The target is a polymerase nucleotidyl transferase domain-containing protein from Bacillaceae, possibly a single domain of it. The site, addressed here by a 122-residue nanobody (VHH), spans the N-terminal helix, the end of a later helix and the loop that follows it.

Target sequence: MKVLEKQIKESKKFLQEEYGIKKIGIFGSYARNEQQDSSDVDILIESEKALGLEFLSIKYYLEDKLGMKVDLATETMLKPQLREQILKEIVYLWDDTE

Starting nanobody: QVQLVESGGALVQPGGSLRLSCAASGFTDPPLGNRWYRQAPGKEREWVAGIFYFPPQTSYEDSVEGRFTISRDDARNTVYLQMNSLKPEDTAVYYCTKSVLDTGRGRVEFYWGQGTQVTVSS

Co-folded model of the target and the binder:
């Protein structure tokens, strides 16, 4: 968990400048400290821009930086029945959405 | 067909230095980055350092920062880990990895070497 946090925080300037990412958080098994070695990391983002193909670019970037598979989501992509649970457990690394 | 081969692992005394090499062959996909991991007996594998193409960047785990340096020689398709001020806690099998963009599958693919043993002991 600490290594993932460091790596994502080191990416803040790039993600904000290139993709307008104003908040990013980890949820799922990594947030609950229940992950296995093969687990994907669940990451929630919010951007000040509408994301089209850039969504895949952000996913590839994070997979490269973290060295693992990333399940990337925006809040609107979350299944409604899971949204409340996810938002309760999420660990935001930064949130500039004043 | 694709291959990563680590070399340079050895037995050294505390305070010594080693340079690990990771030679890549057979890769045709666009490269994204390279990493070193290590695994000590009875412990989980841990990330040590990374070097990335876009944007160009290096990154280190806190306990090795200032002592280890990752670098690459693109002409030789080789990545290095210079390890200085070695401690017994650095004893582990060191693995290199390479990430590439698999445009055919639309995802990042990760490749691993077999590992090289580093032992720091008096």
């Amino acid at each position: 968990m600490k290594v993932l946090e460091k790596q994502i925080k080191e990416s803040k300037k790039f993600l904000q400048e290139e993709y307008g990412i104003k908040k990013i958080g980890i949820f799922g098994s990594y947030a609950r400290n229940e992950q296995q070695d093969s687990s994907d990391v669940d990451i929630l983002i919010e951007s000040e821009k509408a994301l089209g193909l850039e969504f895949l670019s952000i996913k590839y970037y994070l997979e490269d930086k973290l060295g693992m598979k990333v399940d990337l989501a925006t809040e609107t992509m979350l299944k409604p029945q899971l949204r409340e649970q996810i938002l309760k457990e999420i660990v935001y690394l930064w949130d500039d959405t004043e | 067909q694709v291959q990563l081969v680590e070399s340079g692992g050895a037995l050294v005394q505390p305070g010594g230095s080693l340079r690990l090499s990771c030679a890549a062959s057979g890769f045709t996909d666009p490269p994204l980055g390279n990493r070193w991991y290590r695994q000590a007996p009875g412990k989980e594998r841990e990330w040590v350092a990374g070097i990335f193409y876009f944007p160009p960047q290096t990154s280190y785990e806190d306990s090795v920062e200032g002592r280890f340096t990752i670098s690459r020689d693109d002409a030789r398709n080789t990545v290095y880990l210079q390890m200085n001020s070695l401690k017994p806690e650095d004893t582990a099998v060191y693995y290199c990895t390479k990430s590439v963009l698999d445009t055919g599958r639309g995802r990042v693919e990760f490749y691993w070497g077999q590992g090289t043993q580093v032992t720091v002991s008096s």

Numbering is sequential along each chain, with no antibody scheme. All structures are computed, and every effect on binding is a judgment from a model's scoring of the predicted interface, not a measurement.

At the start, the nanobody's CDR1 lays L32 against target D64, while its R35 hydrogen bonds to the backbone of target D64 and K65. CDR2 places F52 on the same residues, P55 on target F14 and S59 at target E10. CDR3 covers target Y60, E63 and the G67–K69 loop, and the framework reaches target V3 and K6.

Design 1, G33D/F52Y/Q57D/S59D, scores far below the starting nanobody, which remains the running best. The variant has no reliable placement, so only the old contacts offer clues. Binder G33 lies at the edge of target D64, and binder S59 hydrogen bonds to target E10, so aspartate at either position would put acid beside acid. Repulsion is plausible, but no single edit can be blamed.

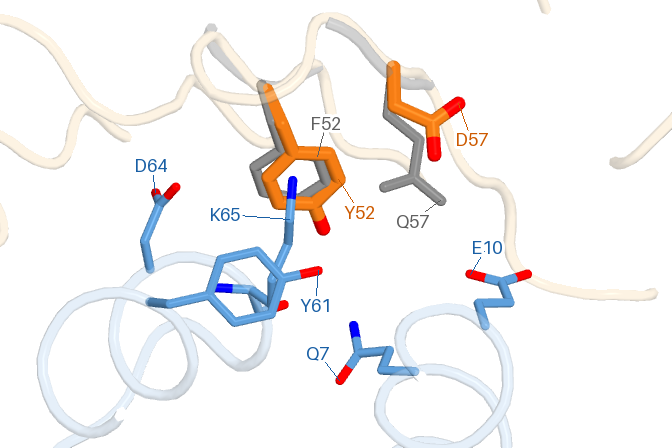
F52Y and Q57D overlaid on the earlier pose near target E10, Y61, D64 and K65, with old side chains in gray, new ones in orange and target residues in blue. Each close-up shows one of several predicted models, with close polar atoms joined by dashes; the text counts only contacts that most of the models share.

Design 2 makes G106P in CDR3 and ranks higher than the start, becoming the running best. Proline keeps the backbone hydrogen bond that glycine makes to target Y60, and in CDR1 the backbone of binder G33 gains a hydrogen bond to target D64. Proline restricts the backbone where glycine leaves it free, so it may hold the loop in a shape that suits the site.

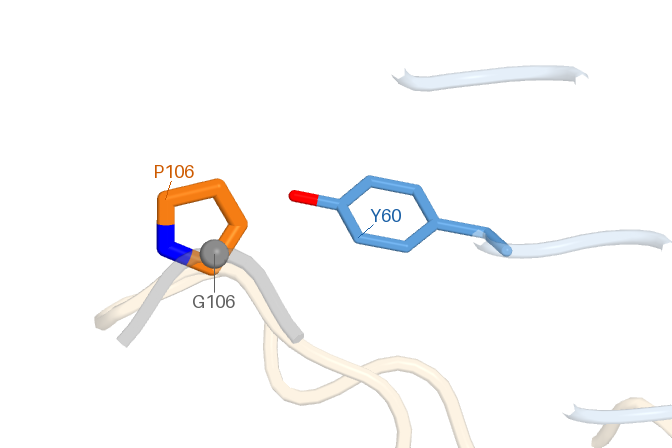
G106P beside target Y60.

Design 3 adds P30I/F52Y/Q57D/T103I and outperforms the running best in silico, so all four edits are carried forward. In CDR2, Y52 retains the ring packing on target D64 and K65 and adds a hydrogen bond to the K65 backbone, as its hydroxyl allows. Binder D57 turns glutamine's hydrogen bond with K65 into a salt bridge, and binder R35 gains a bond to the target L66 backbone. Binder positions 30 and 103 make no lasting contact before or after. The CDR2 pair is the likeliest source of the gain, though it is not isolated. Its presence here also suggests that G33D or S59D is the trouble in design 1.

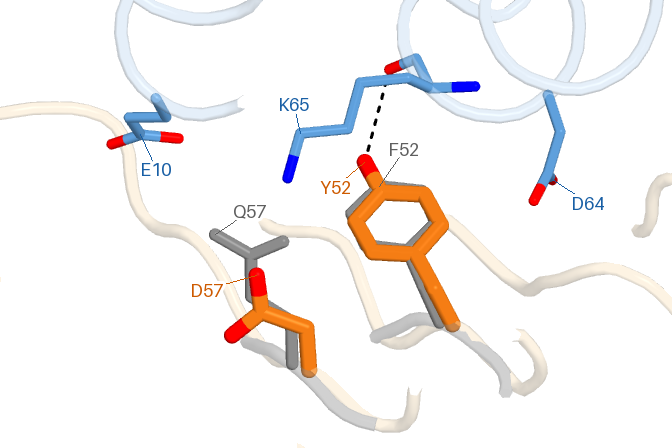
F52Y and Q57D with target E10, D64 and K65.

Design 4, R35E in CDR1, is far inferior to the running best by the score and is dropped. The arginine hydrogen bonds to the backbone of target K65 and L66 and rests against L66 and G67, whereas the glutamate variant finds no dependable pose. The C-terminal end of a helix exposes carbonyl oxygens, which suit a positive hydrogen bond donor and would probably repel a carboxylate.

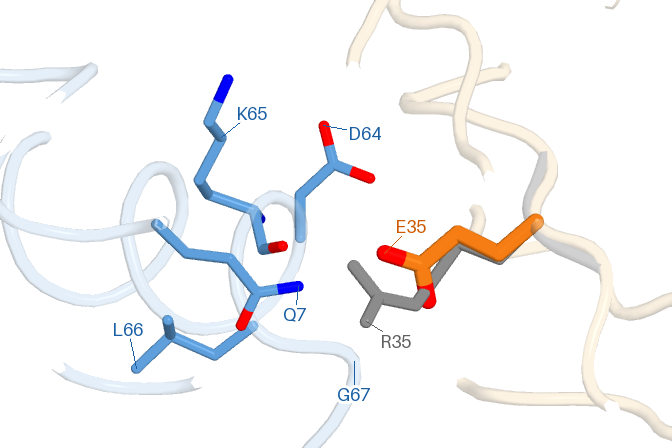
R35E overlaid on the earlier pose, near target D64, K65, L66 and G67.

With F110Y in CDR3, design 5 ranks far lower than the running best. The phenylalanine lies against target E63, G67, M68 and K69, and with tyrosine the model is no longer sure of the complex. Only a hydroxyl is added, which suggests that the ring tip has either no spare room or no partner for a polar group.

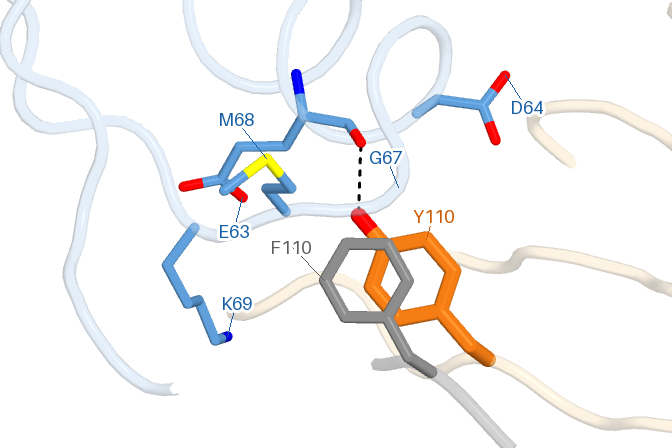
F110Y among target E63, G67, M68 and K69.

Design 6 tries F110M and also scores far below the running best. Methionine keeps the position hydrophobic, yet no convincing pose emerges. The target's G67–K69 loop seems to need more than a greasy neighbor, perhaps the broad, rigid face of a ring.

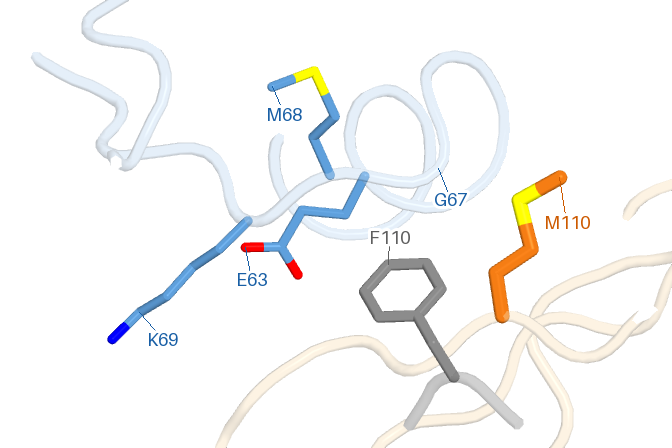
F110M next to target E63 and the G67–K69 loop.

Design 7, L32I in CDR1, underperforms heavily in silico, and leucine stays. L32 sits against target D64, while its isomer leaves the nanobody without a settled position. Isoleucine branches closer to the backbone, which could crowd the loop or alter its fit on D64, though the contacts alone do not explain so large a loss.

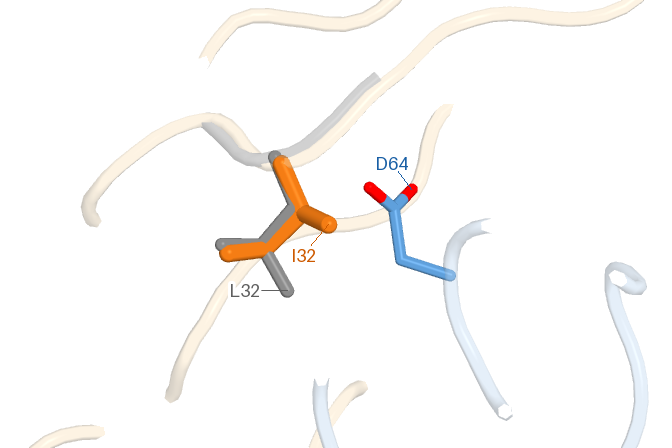
L32I and target D64, overlaid on the earlier pose.

R35Y puts design 8 far below the running best by the score. The arginine's bonds to the target K65 and L66 backbone give way to an uncertain complex. Tyrosine is large and can donate a hydrogen bond, but its stiff, neutral ring probably cannot reach around the helix end as arginine does.

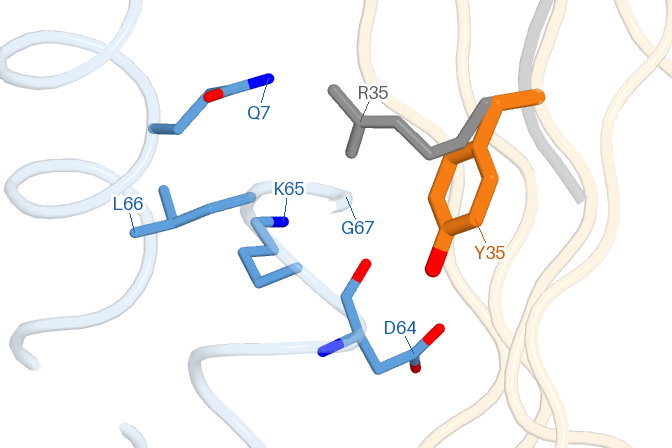
R35Y on the earlier pose, with target Q7 and D64 through G67.

Design 9 carries G33H in CDR1 and ranks far lower than the running best. The glycine comes close enough to target D64 for a backbone hydrogen bond, and the histidine variant cannot be placed with confidence. A side chain here may block that approach or disfavor the loop's backbone shape, either of which would also fit G33D in design 1.

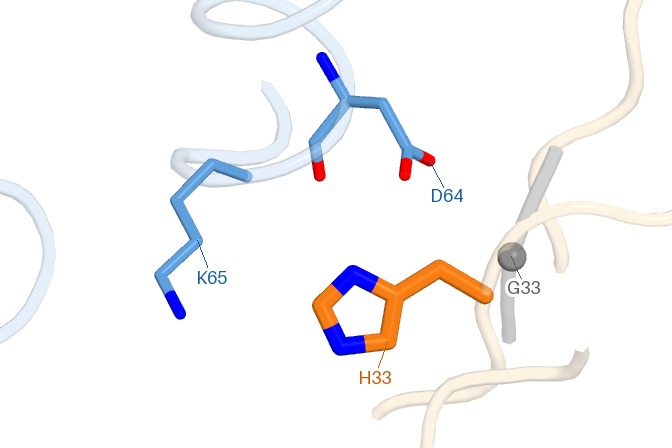
G33H near target D64 and K65.

Design 10, F110N, is greatly inferior by the score. A small polar amide replaces the ring that covers target E63 and the adjoining loop, and no trustworthy pose remains. Asparagine presumably offers too little nonpolar surface for this patch.

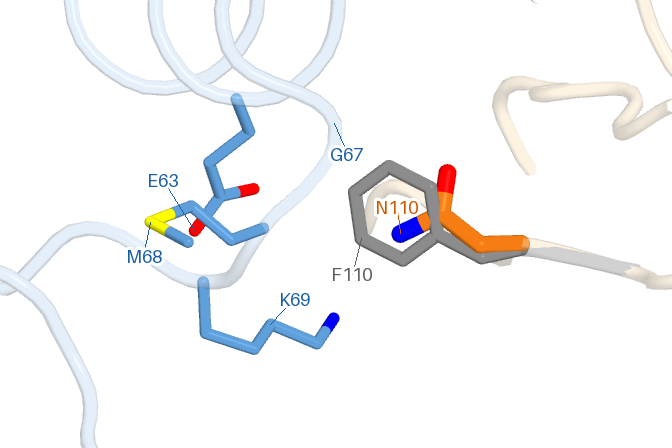
F110N superimposed on the earlier pose beside target E63, G67, M68 and K69.

Design 11 combines L32I/Y52F/F54I/F110T and scores far below the running best. Its binding mode is unresolved. Y52F removes the hydroxyl available to the target K65 backbone, F54I alters a residue that only grazes target Y61, and F110T takes the ring off the target loop. L32I is already costly alone, so the other edits' shares cannot be read.

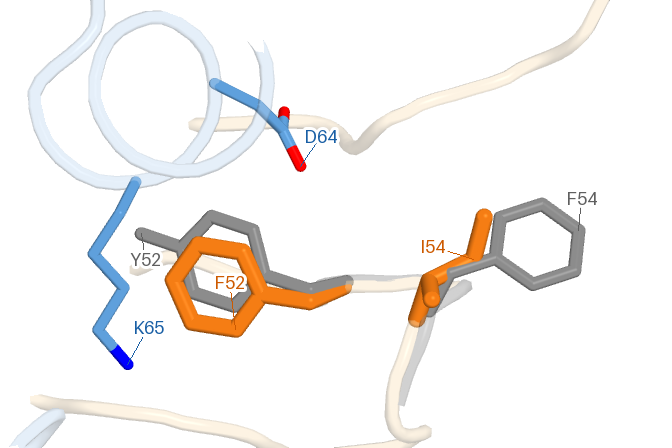
Y52F and F54I overlaid on the earlier pose, with target D64 and K65.

In design 12, R35Q underperforms the running best by a wide margin in silico. Glutamine could in principle donate hydrogen bonds to the target backbone as arginine does, but the model gives it no firm pose. Taken with glutamate and tyrosine, this suggests that the position depends on arginine's reach, its positive charge or both.

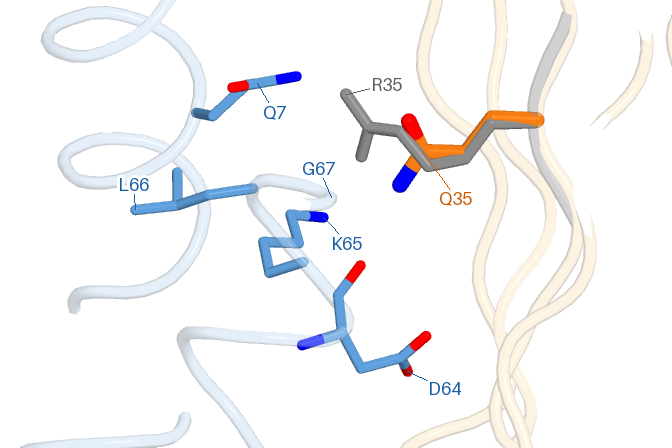
R35Q on the earlier pose, facing target D64, K65, L66 and G67.

Design 13, L32N, ranks far lower, leaving design 3 as the running best. Asparagine might seem a natural partner for target D64, which the leucine leans on, but no reliable complex is predicted. Since isoleucine also fares poorly, leucine's shape and its nonpolar character may both count.

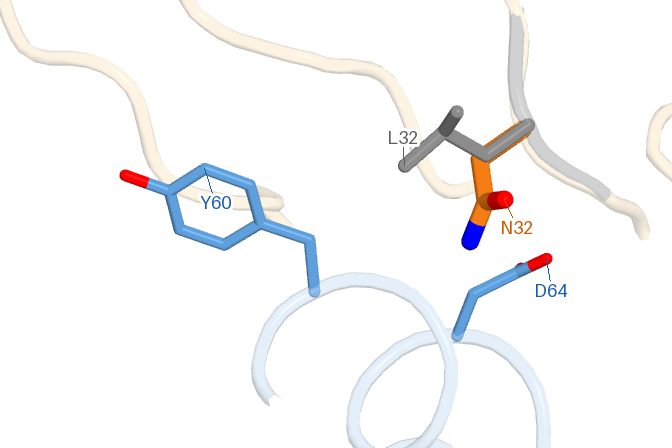
L32N superimposed on the earlier pose near target Y60 and D64.

Design 14 makes Y53R in CDR2 and is superior by the score, so it becomes the running best. Neither tyrosine nor arginine at this position holds a steady contact with the target. The visible change is at binder R35, which gains a salt bridge to target D64 while giving up its bonds to the K65 and L66 backbone and its packing on L66. Extra positive charge may complement the acidic side chains of the site, but the effect looks indirect and the contacts do not settle its cause.

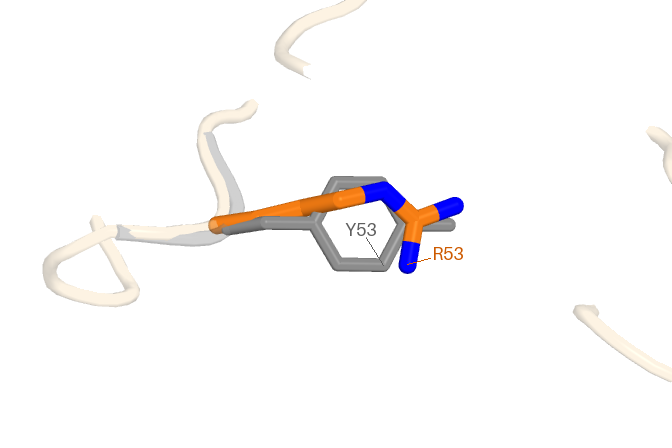
Y53R, with no target residue near enough to be drawn.

Design 15, P106L, scores about level with the running best, and proline is retained. Leucine preserves the backbone hydrogen bond to target Y60 but lacks the packing that proline now makes on that residue. That packing therefore seems dispensable, and the gain in design 2 may owe more to replacing a flexible glycine than to proline itself.

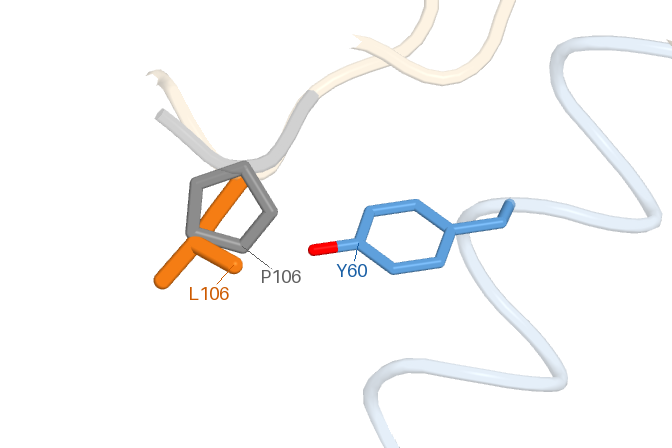
P106L alongside target Y60.

Design 16, L32I/R105D/V108L/F110D, is far inferior to the running best by the score. Before the edits, binder V108 touches target Y60 and E63 and bonds through its backbone to K69, while binder R105 has no lasting contact. Afterward the pose is undetermined. F110D would bring a carboxylate toward target E63, a likely penalty, although L32I could account for the drop by itself.

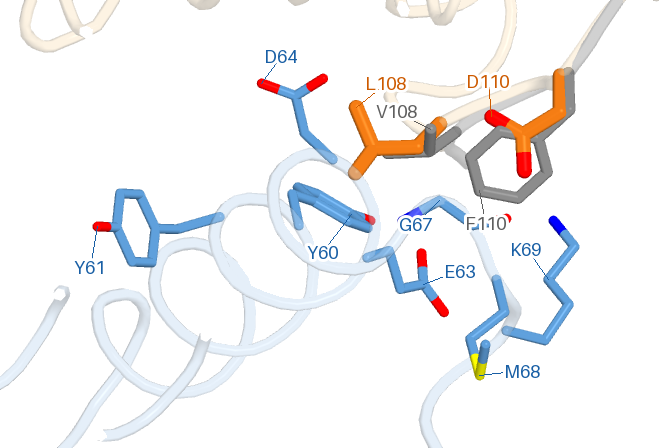
V108L and F110D overlaid on the earlier pose, with target Y60, E63 and G67 through K69.

With F54Y/P55L/D57E/S99R, design 17 ranks far lower than the running best. The nanobody adopts a different pose. Binder Y54 now lies on target S57 and Y60, and binder L55 extends proline's contact with target F14 to Y19, S57, I58 and Y61. Binder R99 forms a salt bridge with target D64, where serine had a hydrogen bond. Binder E57 meets target F14 and Y61, abandoning the salt bridge to K65. The edited residues touch more of the target, but apparently not in a way that makes up for leaving the original arrangement.

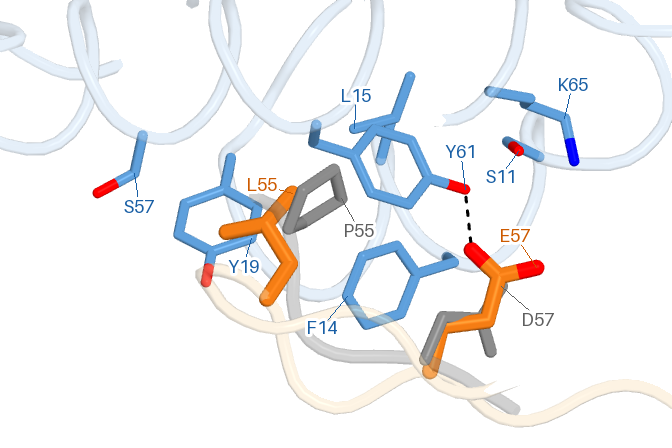
P55L and D57E near target F14, Y19, S57, Y61 and K65, with the old binder overlaid on the new pose.

Design 18 brings L101V/R105S/V108L/F110T to CDR3 and strongly underperforms in silico, so none is kept. Binder V101 still touches target Y60, and position 105 still has no steady partner. Binder L108 shifts toward target G67 and M68, losing Y60 and the backbone bond to K69, while T110 only brushes G67. Binder R35 trades its D64 salt bridge and G67 packing for a bond to the target K65 backbone, binder Y52 switches its hydrogen bond from that backbone to target Q7, and the binder R53 backbone bonds to target D64. Loss of the F110 ring is a likely cause, given the single edits there.

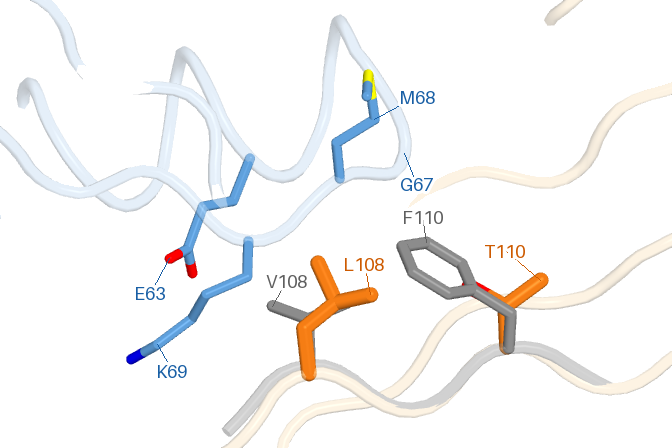
V108L and F110T by target E63, G67, M68 and K69, with the old binder overlaid on the new pose.

The overall best is design 14, which carries P30I/F52Y/Y53R/Q57D/T103I/G106P, scores far above the start and has a confidently predicted interface.

Final nanobody: QVQLVESGGALVQPGGSLRLSCAASGFTDIPLGNRWYRQAPGKEREWVAGIYRFPPDTSYEDSVEGRFTISRDDARNTVYLQMNSLKPEDTAVYYCTKSVLDIGRPRVEFYWGQGTQVTVSS

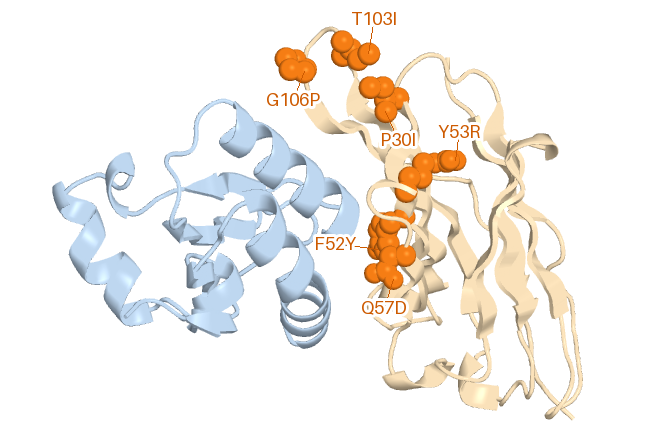
The whole final complex, with the target in pale blue, the binder in pale orange and side chains that differ from the start as orange spheres.

The predictions favor a binder that fits closely around the target's helix end at D64 and K65 and the loop beyond it. The binder positions that appear to carry this interface are 32, 33, 35 and 110: a leucine against target D64, a glycine that lets the backbone approach that residue, a long, positive arginine at the helix end, and an unsubstituted phenyl ring over target E63 and G67–K69. In CDR2, they favor tyrosine at 52 and aspartate at 57, which engage the backbone and charge of target K65 but are supported only as part of a group, along with arginine at 53, which seems to act indirectly. At binder position 106, proline or leucine serves, each with a backbone bond to target Y60.

The predictions disfavor even conservative swaps in the core, such as L32I and F110Y, as well as bulk at binder position 33 and a neutral or acidic residue at 35. More tentatively, they argue against acids facing target E10, E63 or D64, and against enlarging side chains for extra contacts when the pose shifts as a result.